The target is a phasin domain-containing protein from Sphaerotilaceae.

Target sequence: MIQQAQVELAKTFFEQSKKAFEQNYAAWSTVLSSQKAILESMRAGGAPFDVAADQFQKLIDFHEQQFRVTTDFMTKLQADYVKVVQQKTK

Starting minibinder sequence: SKAKKSFKKLKKKVKKLQKAKDKLLKVIKKGGSSKKIEKAAKKIEKAQDKVEKELKKAIKDTGGNIVIIPLYYFHRVERLIFKQFIKFILNA

Predicted structure:
């Protein structure tokens, strides 16, 4: 049935989308952790470095929050899709 | 500073986007019609526009900050994926 092929395409898309976000976040998280370590070591240089390190940490935290919020949203939409499909195939 | 103001504005727009996402999830959970789902999805798209504009401004104002660039790409990809998710839901 055409709807069965569409369901399999949607499931593949949902999984690949989450995987892509996970891979992208992991790559950027490695880069950002390295930059954070450098800024942390520079705090001894005084207030400009403290401010820079704190601001960078806030951006790192925000990036992680966006990753979690986005993947949670995708997971919930995926579950909703399955539910809608189940309702229509009864 | 410009960066601090941009970040505060970005957080506000992201919070409004989250509320629109929550509303869509609620509409679908309650078995809302295709029209109700489309209306909620359009509110998400409008909120996504505002977040994207704020991200573009933040990139310009910070000269391409290494953390803001991945946030912009996340948002762009999320918008494309969201469009396709809604198509799947409406055609199911």

All structures and outcomes here are predictions from a structural model, plausible but untested by experiment.

Q: The binder's Asn65, in a loop, only grazes target Leu59. Is the predicted effect of changing asparagine 65 to serine on affinity positive, negative, or null?

A: Null, so the starting design stays. Ser65 makes no lasting target contact, and there was probably little to lose here.

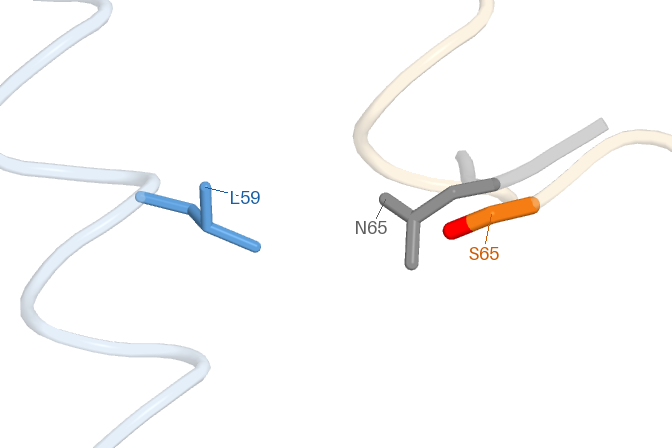
Asparagine 65 to serine near target Leu59, with the old side chain gray, the new one orange and target residues blue. The close-ups each come from a single predicted structure, whose polar contacts are dashed; some don't hold up in repeat predictions, and the text doesn't count them.

Q: The binder's Lys21, in helix 1, rests on target Phe73, while Phe88, in helix 3, meets target Leu9, Ala10, Phe13 and Tyr81. After changing lysine 21 to phenylalanine and phenylalanine 88 to threonine, how does predicted binding compare with the best design so far?

A: It is predicted to be far worse, and both substitutions are dropped. Phe21 adds target Val69, while Thr88 gains Phe14 but loses Leu9 and Tyr81. The binder shifts, and helix 1 loses contacts with target Phe62 and Asp80. Removing the large ring at 88 is a possible cause, but this candidate cannot separate the substitutions.

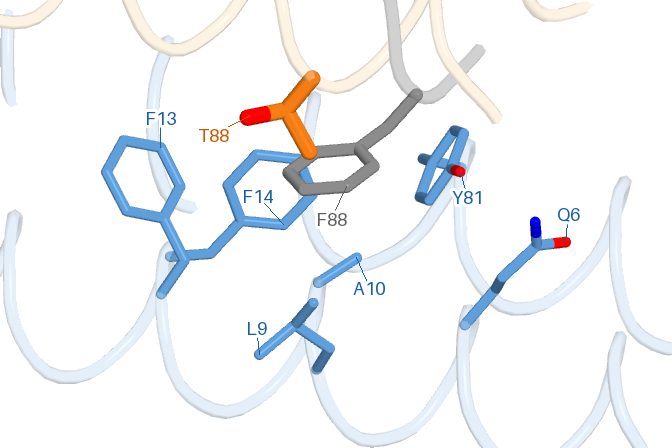
Phenylalanine 88 to threonine, with target Leu9, Ala10, Phe13, Phe14 and Tyr81.

Q: The binder's Glu78, in helix 3, lies against target Thr70 and hydrogen-bonds to it. Would you expect changing glutamate 78 to alanine to loosen the binder's hold?

A: No, the modelled hold is about the same, and glutamate stays. Ala78 gives up Thr70 and touches target Phe21. The hydrogen bond may be worth little, since water can also satisfy both partners.

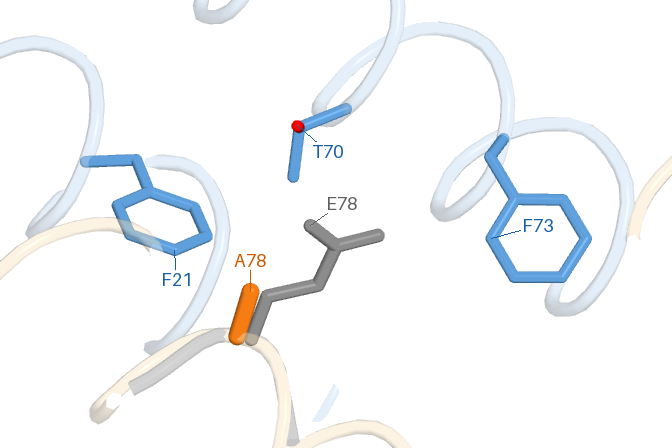
Glutamate 78 to alanine, with target Phe21, Thr70 and Phe73.

Q: The binder's Phe74, in helix 3, sits among target Phe21, Tyr25, His63 and Phe67. What is the net effect on predicted binding of changing phenylalanine 74 to methionine?

A: A predicted net gain, making this the best design so far. Met74 trades target Tyr25 for Gln66 and keeps the other neighbours, while binder Ile81 loses target Phe13. A flexible hydrophobic chain may fit between these rings more easily than another rigid ring.

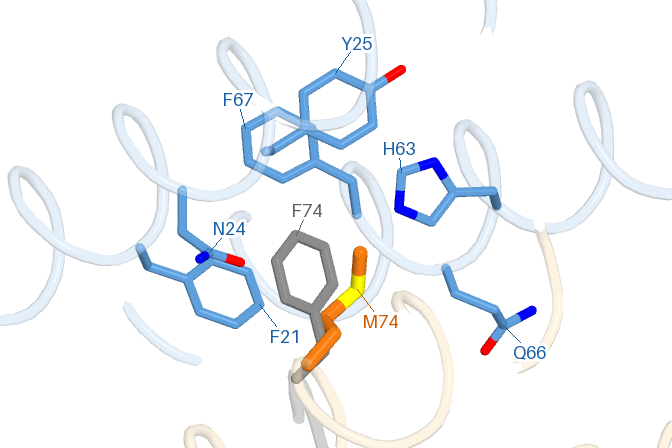
Phenylalanine 74 to methionine, with target Phe21, Tyr25, His63, Gln66 and Phe67.

Q: In binder helix 3, Ile68 brushes target Leu59, and Met74 contacts target Phe21, His63, Gln66 and Phe67. Is a candidate with isoleucine 68 to leucine and methionine 74 to tyrosine predicted to bind more tightly than the best design so far?

A: No; predicted binding is weaker, and neither is kept. Leu68 has no persistent contact. Tyr74 hydrogen-bonds to target His63 and reaches Asn24 and Tyr25, but leaves Gln66 and Phe67. This fits a preference for flexibility at 74, though Leu68 may contribute.

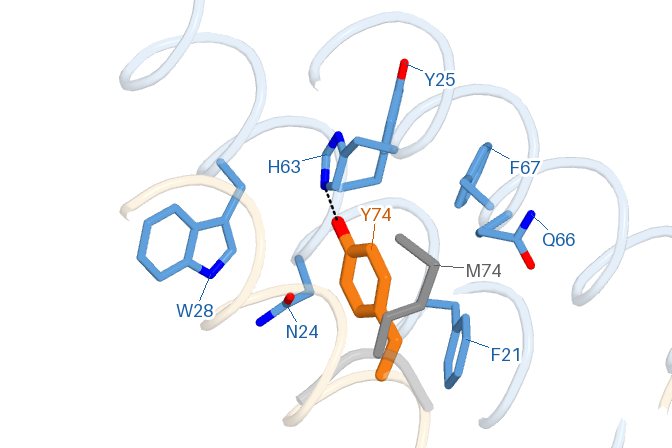
Methionine 74 to tyrosine, with target Phe21, Asn24, Tyr25, His63, Gln66 and Phe67.

Q: The binder's Phe82, in helix 3, presses against target Phe73 and Leu77. True or false: changing phenylalanine 82 to aspartate would boost predicted affinity.

A: False; predicted affinity falls sharply, and phenylalanine stays. The binder can no longer be placed reliably, so its new contacts are unknown. Burying a short, charged side chain against hydrophobic residues is probably costly.

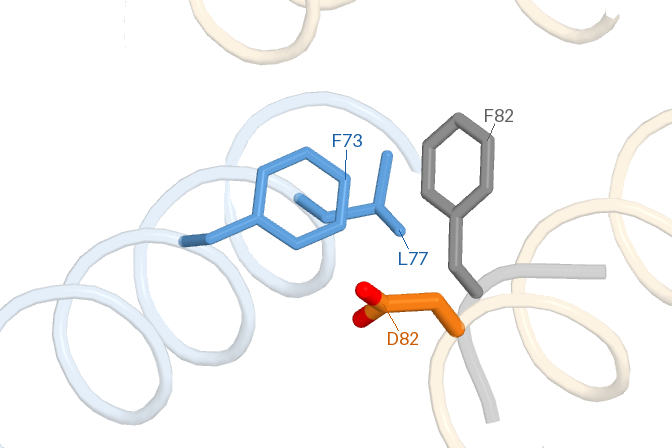
Phenylalanine 82 to aspartate, with target Phe73 and Leu77.

Q: The binder's Ala3, in helix 1, has no regular target partner. Is the computed effect of changing alanine 3 to serine on affinity positive, negative, or null?

A: Null, and alanine stays. Ser3 finds no partner either, which suggests the position lies outside the interface.

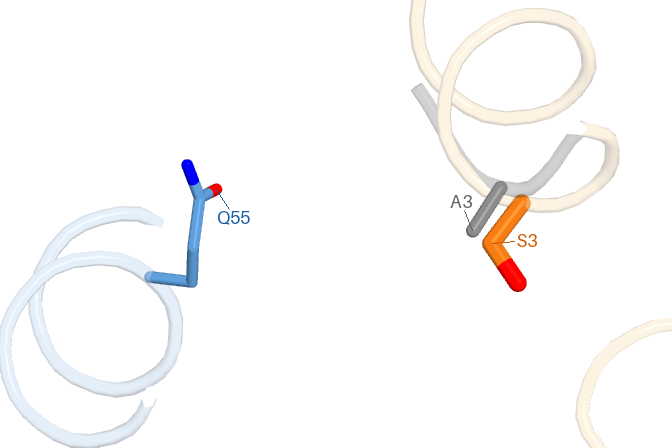
Alanine 3 to serine, with target Gln55.

Q: In binder helix 3, Leu71 touches target Phe62, His63 and Gln66, and Phe85 touches target Phe13, Phe14, Met74 and Leu77. After changing leucine 71 to methionine and phenylalanine 85 to glutamine, how does predicted binding compare with the best design so far?

A: It is predicted to be better, and both are carried forward. Met71 keeps target Phe62 and His63, and Gln85 keeps target Phe13, Phe14 and Leu77. Binder Lys29, Ile81 and Ile89 gain target Asp80, Phe21 and Phe14 respectively, while other contacts lapse, including a backbone hydrogen bond to target Lys88. The flexible side chains may let the helices settle differently, but neither can be credited alone.

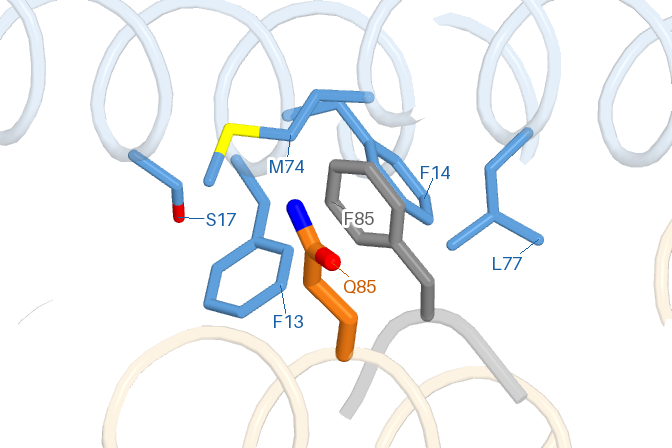
Phenylalanine 85 to glutamine, with target Phe13, Phe14, Ser17, Met74 and Leu77.

Q: The binder's Gln84, in helix 3, skims target Phe13, and its terminal Ala92 skims target Gln6 and Tyr81. Would you expect changing glutamine 84 to isoleucine and alanine 92 to histidine to loosen the hold?

A: No, the predicted hold is essentially unchanged, and neither is kept. Ile84 settles against target Phe13, His92 grazes target Leu9 and Tyr81, and binder Gln85 gains a hydrogen bond to target Ser17. These additions may be too peripheral to matter.

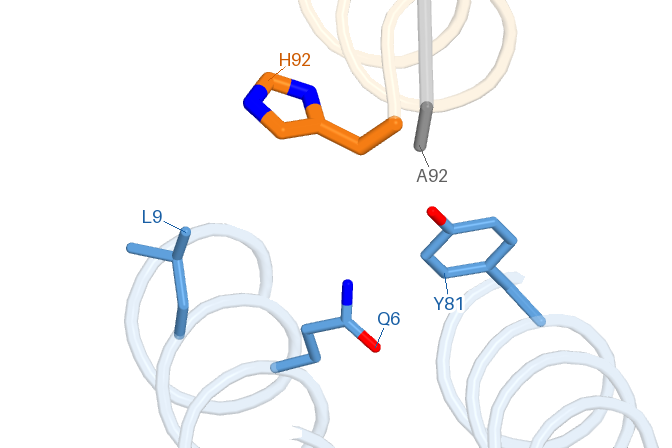
Alanine 92 to histidine, with target Gln6, Leu9 and Tyr81.

Q: The binder's Phe7, in helix 1, contacts target Leu59 and Phe62, and Gln84 just reaches target Phe13. What is the net effect on modelled binding of changing phenylalanine 7 to valine and glutamine 84 to serine?

A: No net effect is predicted, so neither is adopted. Val7 keeps only Leu59, and Ser84 still brushes Phe13. The ring at 7 appears dispensable, perhaps because binder Met71 also covers target Phe62.

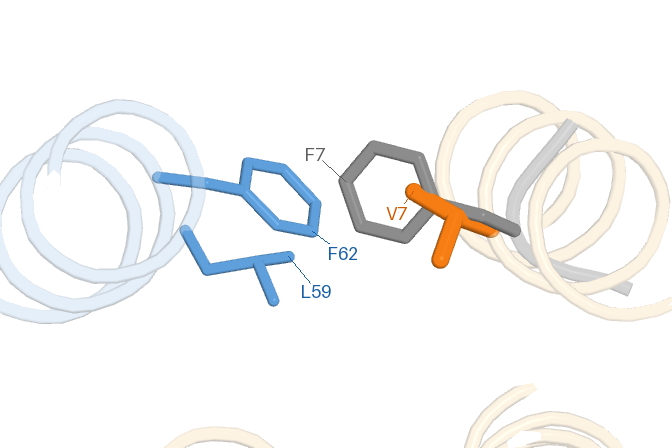
Phenylalanine 7 to valine, with target Leu59 and Phe62.

Q: The binder's Pro70, in helix 3, lies against target Trp28 and Leu32. Is a candidate with proline 70 to serine predicted to bind more tightly than the best design so far?

A: Yes, it is predicted to bind more tightly and becomes the best design so far. Ser70 keeps both contacts and hydrogen-bonds to target His63. Binder Ile66 gains target Trp28 and Leu32, and Val67 gains His63, although binder Met74 leaves target Gln66 and Phe67. The new bond may help, as may removing a proline, which interrupts a helix's backbone hydrogen bonding.

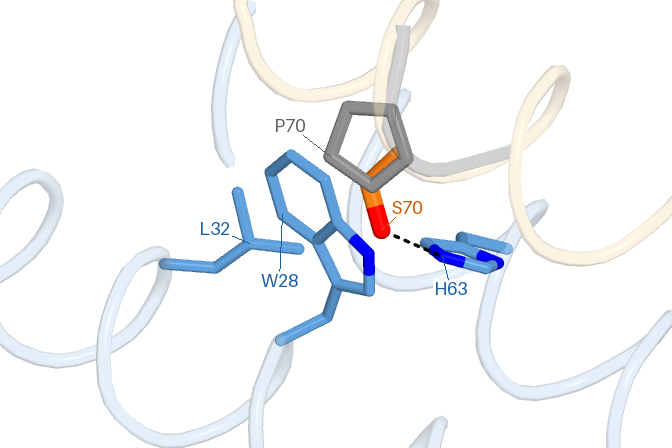
Proline 70 to serine, with target Trp28, Leu32 and His63.

Q: In binder helix 3, Ile81 meets target Ser17, Phe21 and Met74, and Gln84 grazes target Phe13. True or false: changing isoleucine 81 to threonine and glutamine 84 to arginine would boost predicted affinity.

A: False; predicted affinity stays level, and neither is kept. Thr81 loses Phe21 but holds the other two, and Arg84 remains marginal. Threonine branches like isoleucine, which may preserve enough of the fit.

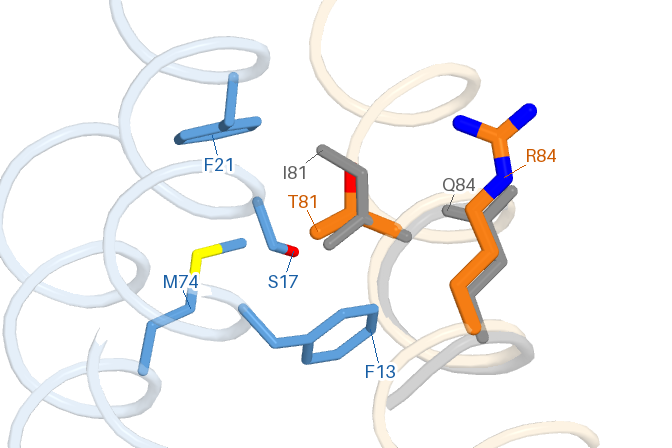
Isoleucine 81 to threonine and glutamine 84 to arginine, with target Phe13, Ser17, Phe21 and Met74.

Q: The binder's Lys21 rests on target Phe73, and its Tyr73, in helix 3, contacts target Asn24 and Trp28, hydrogen-bonding to the former. Is the predicted effect on affinity of changing lysine 21 to leucine and tyrosine 73 to asparagine positive, negative, or null?

A: Null, so both are set aside. Leu21 still meets target Phe73, while Asn73 hydrogen-bonds to target Asn24 and Trp28 and stays against the latter's ring. Each replacement seems to do much the same job as its predecessor.

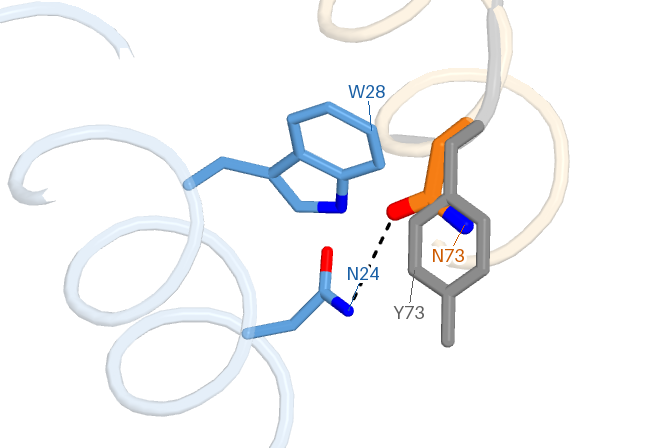
Tyrosine 73 to asparagine, with target Asn24 and Trp28.

Q: The binder's Phe7 leans on target Leu59 and Phe62 from helix 1. After changing phenylalanine 7 to methionine, how does predicted binding compare with the best design so far?

A: It is predicted to be comparable, and phenylalanine stays. Met7 reaches both residues, again suggesting that a hydrophobic side chain here need not be aromatic.

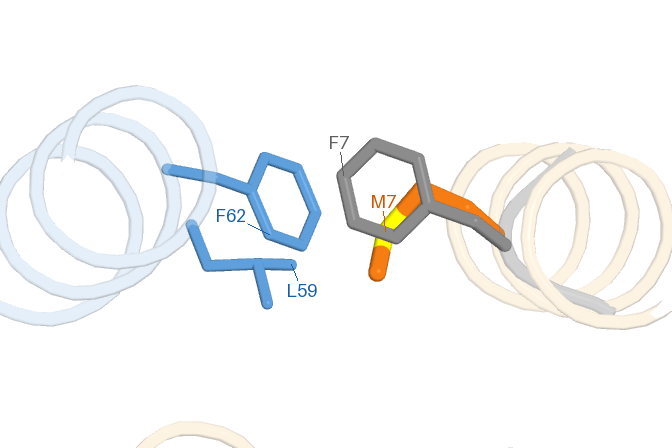
Phenylalanine 7 to methionine, with target Leu59 and Phe62.

Q: The binder's Glu78 now touches target Phe21 and Thr70, with a hydrogen bond to the threonine. Would you expect changing glutamate 78 to arginine to loosen the hold?

A: No, the computed hold is about the same, and glutamate stays. Arg78 keeps both contacts and also bonds to Thr70, whose hydroxyl can donate or accept. With alanine tolerated earlier, charge seems unimportant here.

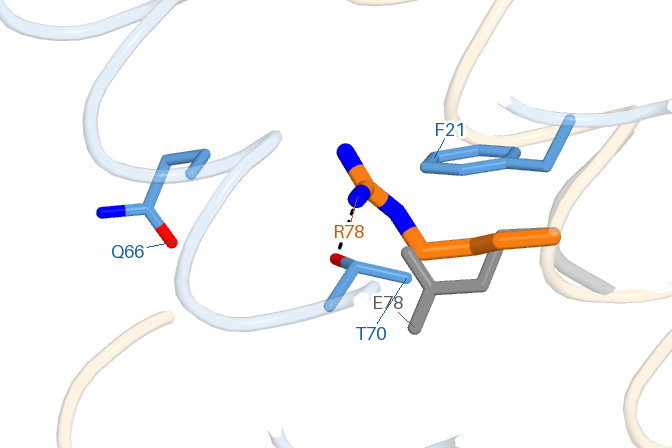
Glutamate 78 to arginine, with target Phe21, Gln66 and Thr70.

Q: The binder's Gln84 makes only glancing contact with target Phe13. What is the net effect on predicted binding of changing glutamine 84 to methionine?

A: No net effect is predicted, and glutamine stays. Met84 engages Phe13 just as faintly. Like the other substitutions here, this suggests a tolerant position at the rim.

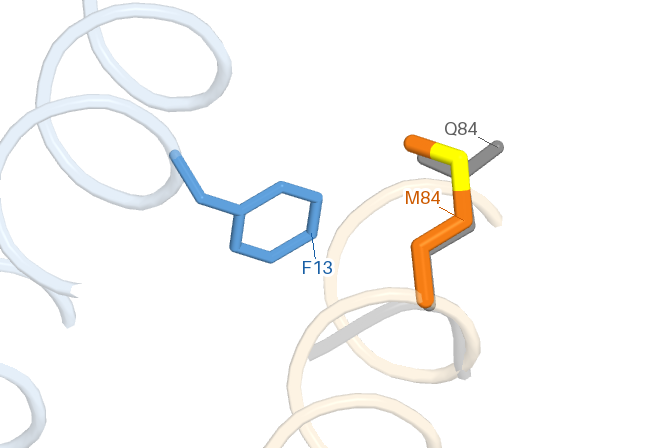
Glutamine 84 to methionine, with target Phe13.

Q: The binder's Phe88 nestles among target Leu9, Ala10, Phe13, Phe14 and Tyr81. Is a candidate with phenylalanine 88 to leucine predicted to bind more tightly than the best design so far?

A: No, predicted binding is essentially unchanged, and phenylalanine stays. Leu88 keeps target Ala10, Phe13 and Phe14, just as Thr88 did, so losing Leu9 and Tyr81 does not by itself explain that earlier drop. Threonine's smaller size and polarity, the accompanying Phe21 in the binder, or the intervening substitutions could account for the difference.

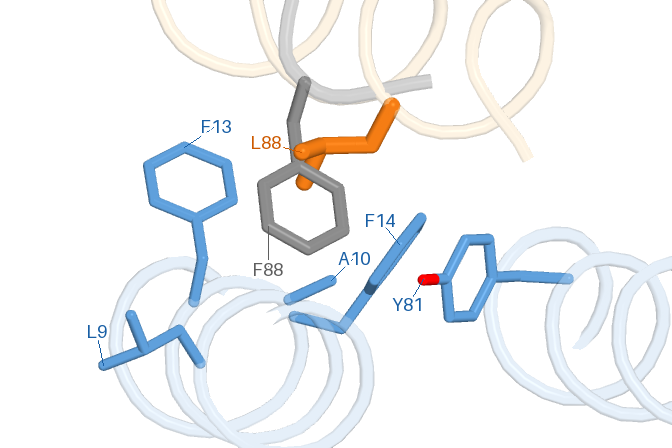
Phenylalanine 88 to leucine, with target Leu9, Ala10, Phe13, Phe14 and Tyr81.

The best design overall carries proline 70 to serine, leucine 71 to methionine, phenylalanine 74 to methionine and phenylalanine 85 to glutamine. It is predicted to bind far better than the start, with a confidently modelled interface.

Final sequence: SKAKKSFKKLKKKVKKLQKAKDKLLKVIKKGGSSKKIEKAAKKIEKAQDKVEKELKKAIKDTGGNIVIISMYYMHRVERLIFKQQIKFILNA

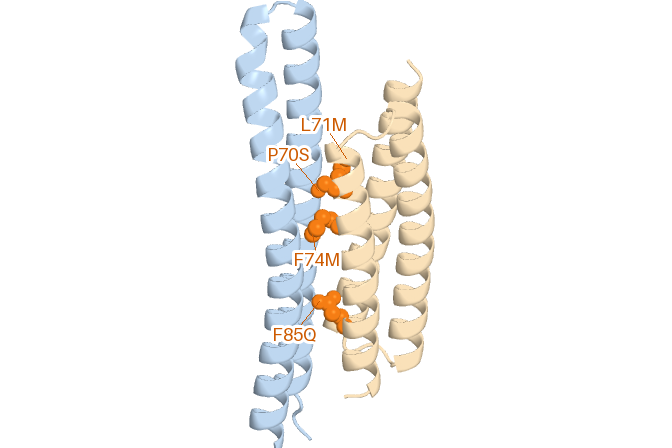
The whole final complex, with the target pale blue, the binder pale orange and side chains that differ from the start as orange spheres.

The predictions favor a binder that lays a largely hydrophobic helix 3 along the target's aromatic-rich helices, supported by helix 1. They favor serine over proline at binder position 70, within hydrogen-bonding reach of target His63, and flexible methionine over an aromatic ring at 74. Met71 and Gln85 are favored as a pair. Position 82 appears to need a hydrophobic side chain such as phenylalanine against target Phe73, while 88 accepts phenylalanine or leucine. Binder Leu25, Ile66, Val67 and Ile89 also supply hydrophobic contacts, though none was varied.

The predictions argue against aspartate at 82, threonine at 88 combined with phenylalanine at 21, and tyrosine at 74 combined with leucine at 68. They are largely indifferent to the substitutions tried at binder positions 3, 7, 65, 73, 78, 81, 84 and 92, where even an added contact or hydrogen bond brings no clear gain in predicted binding.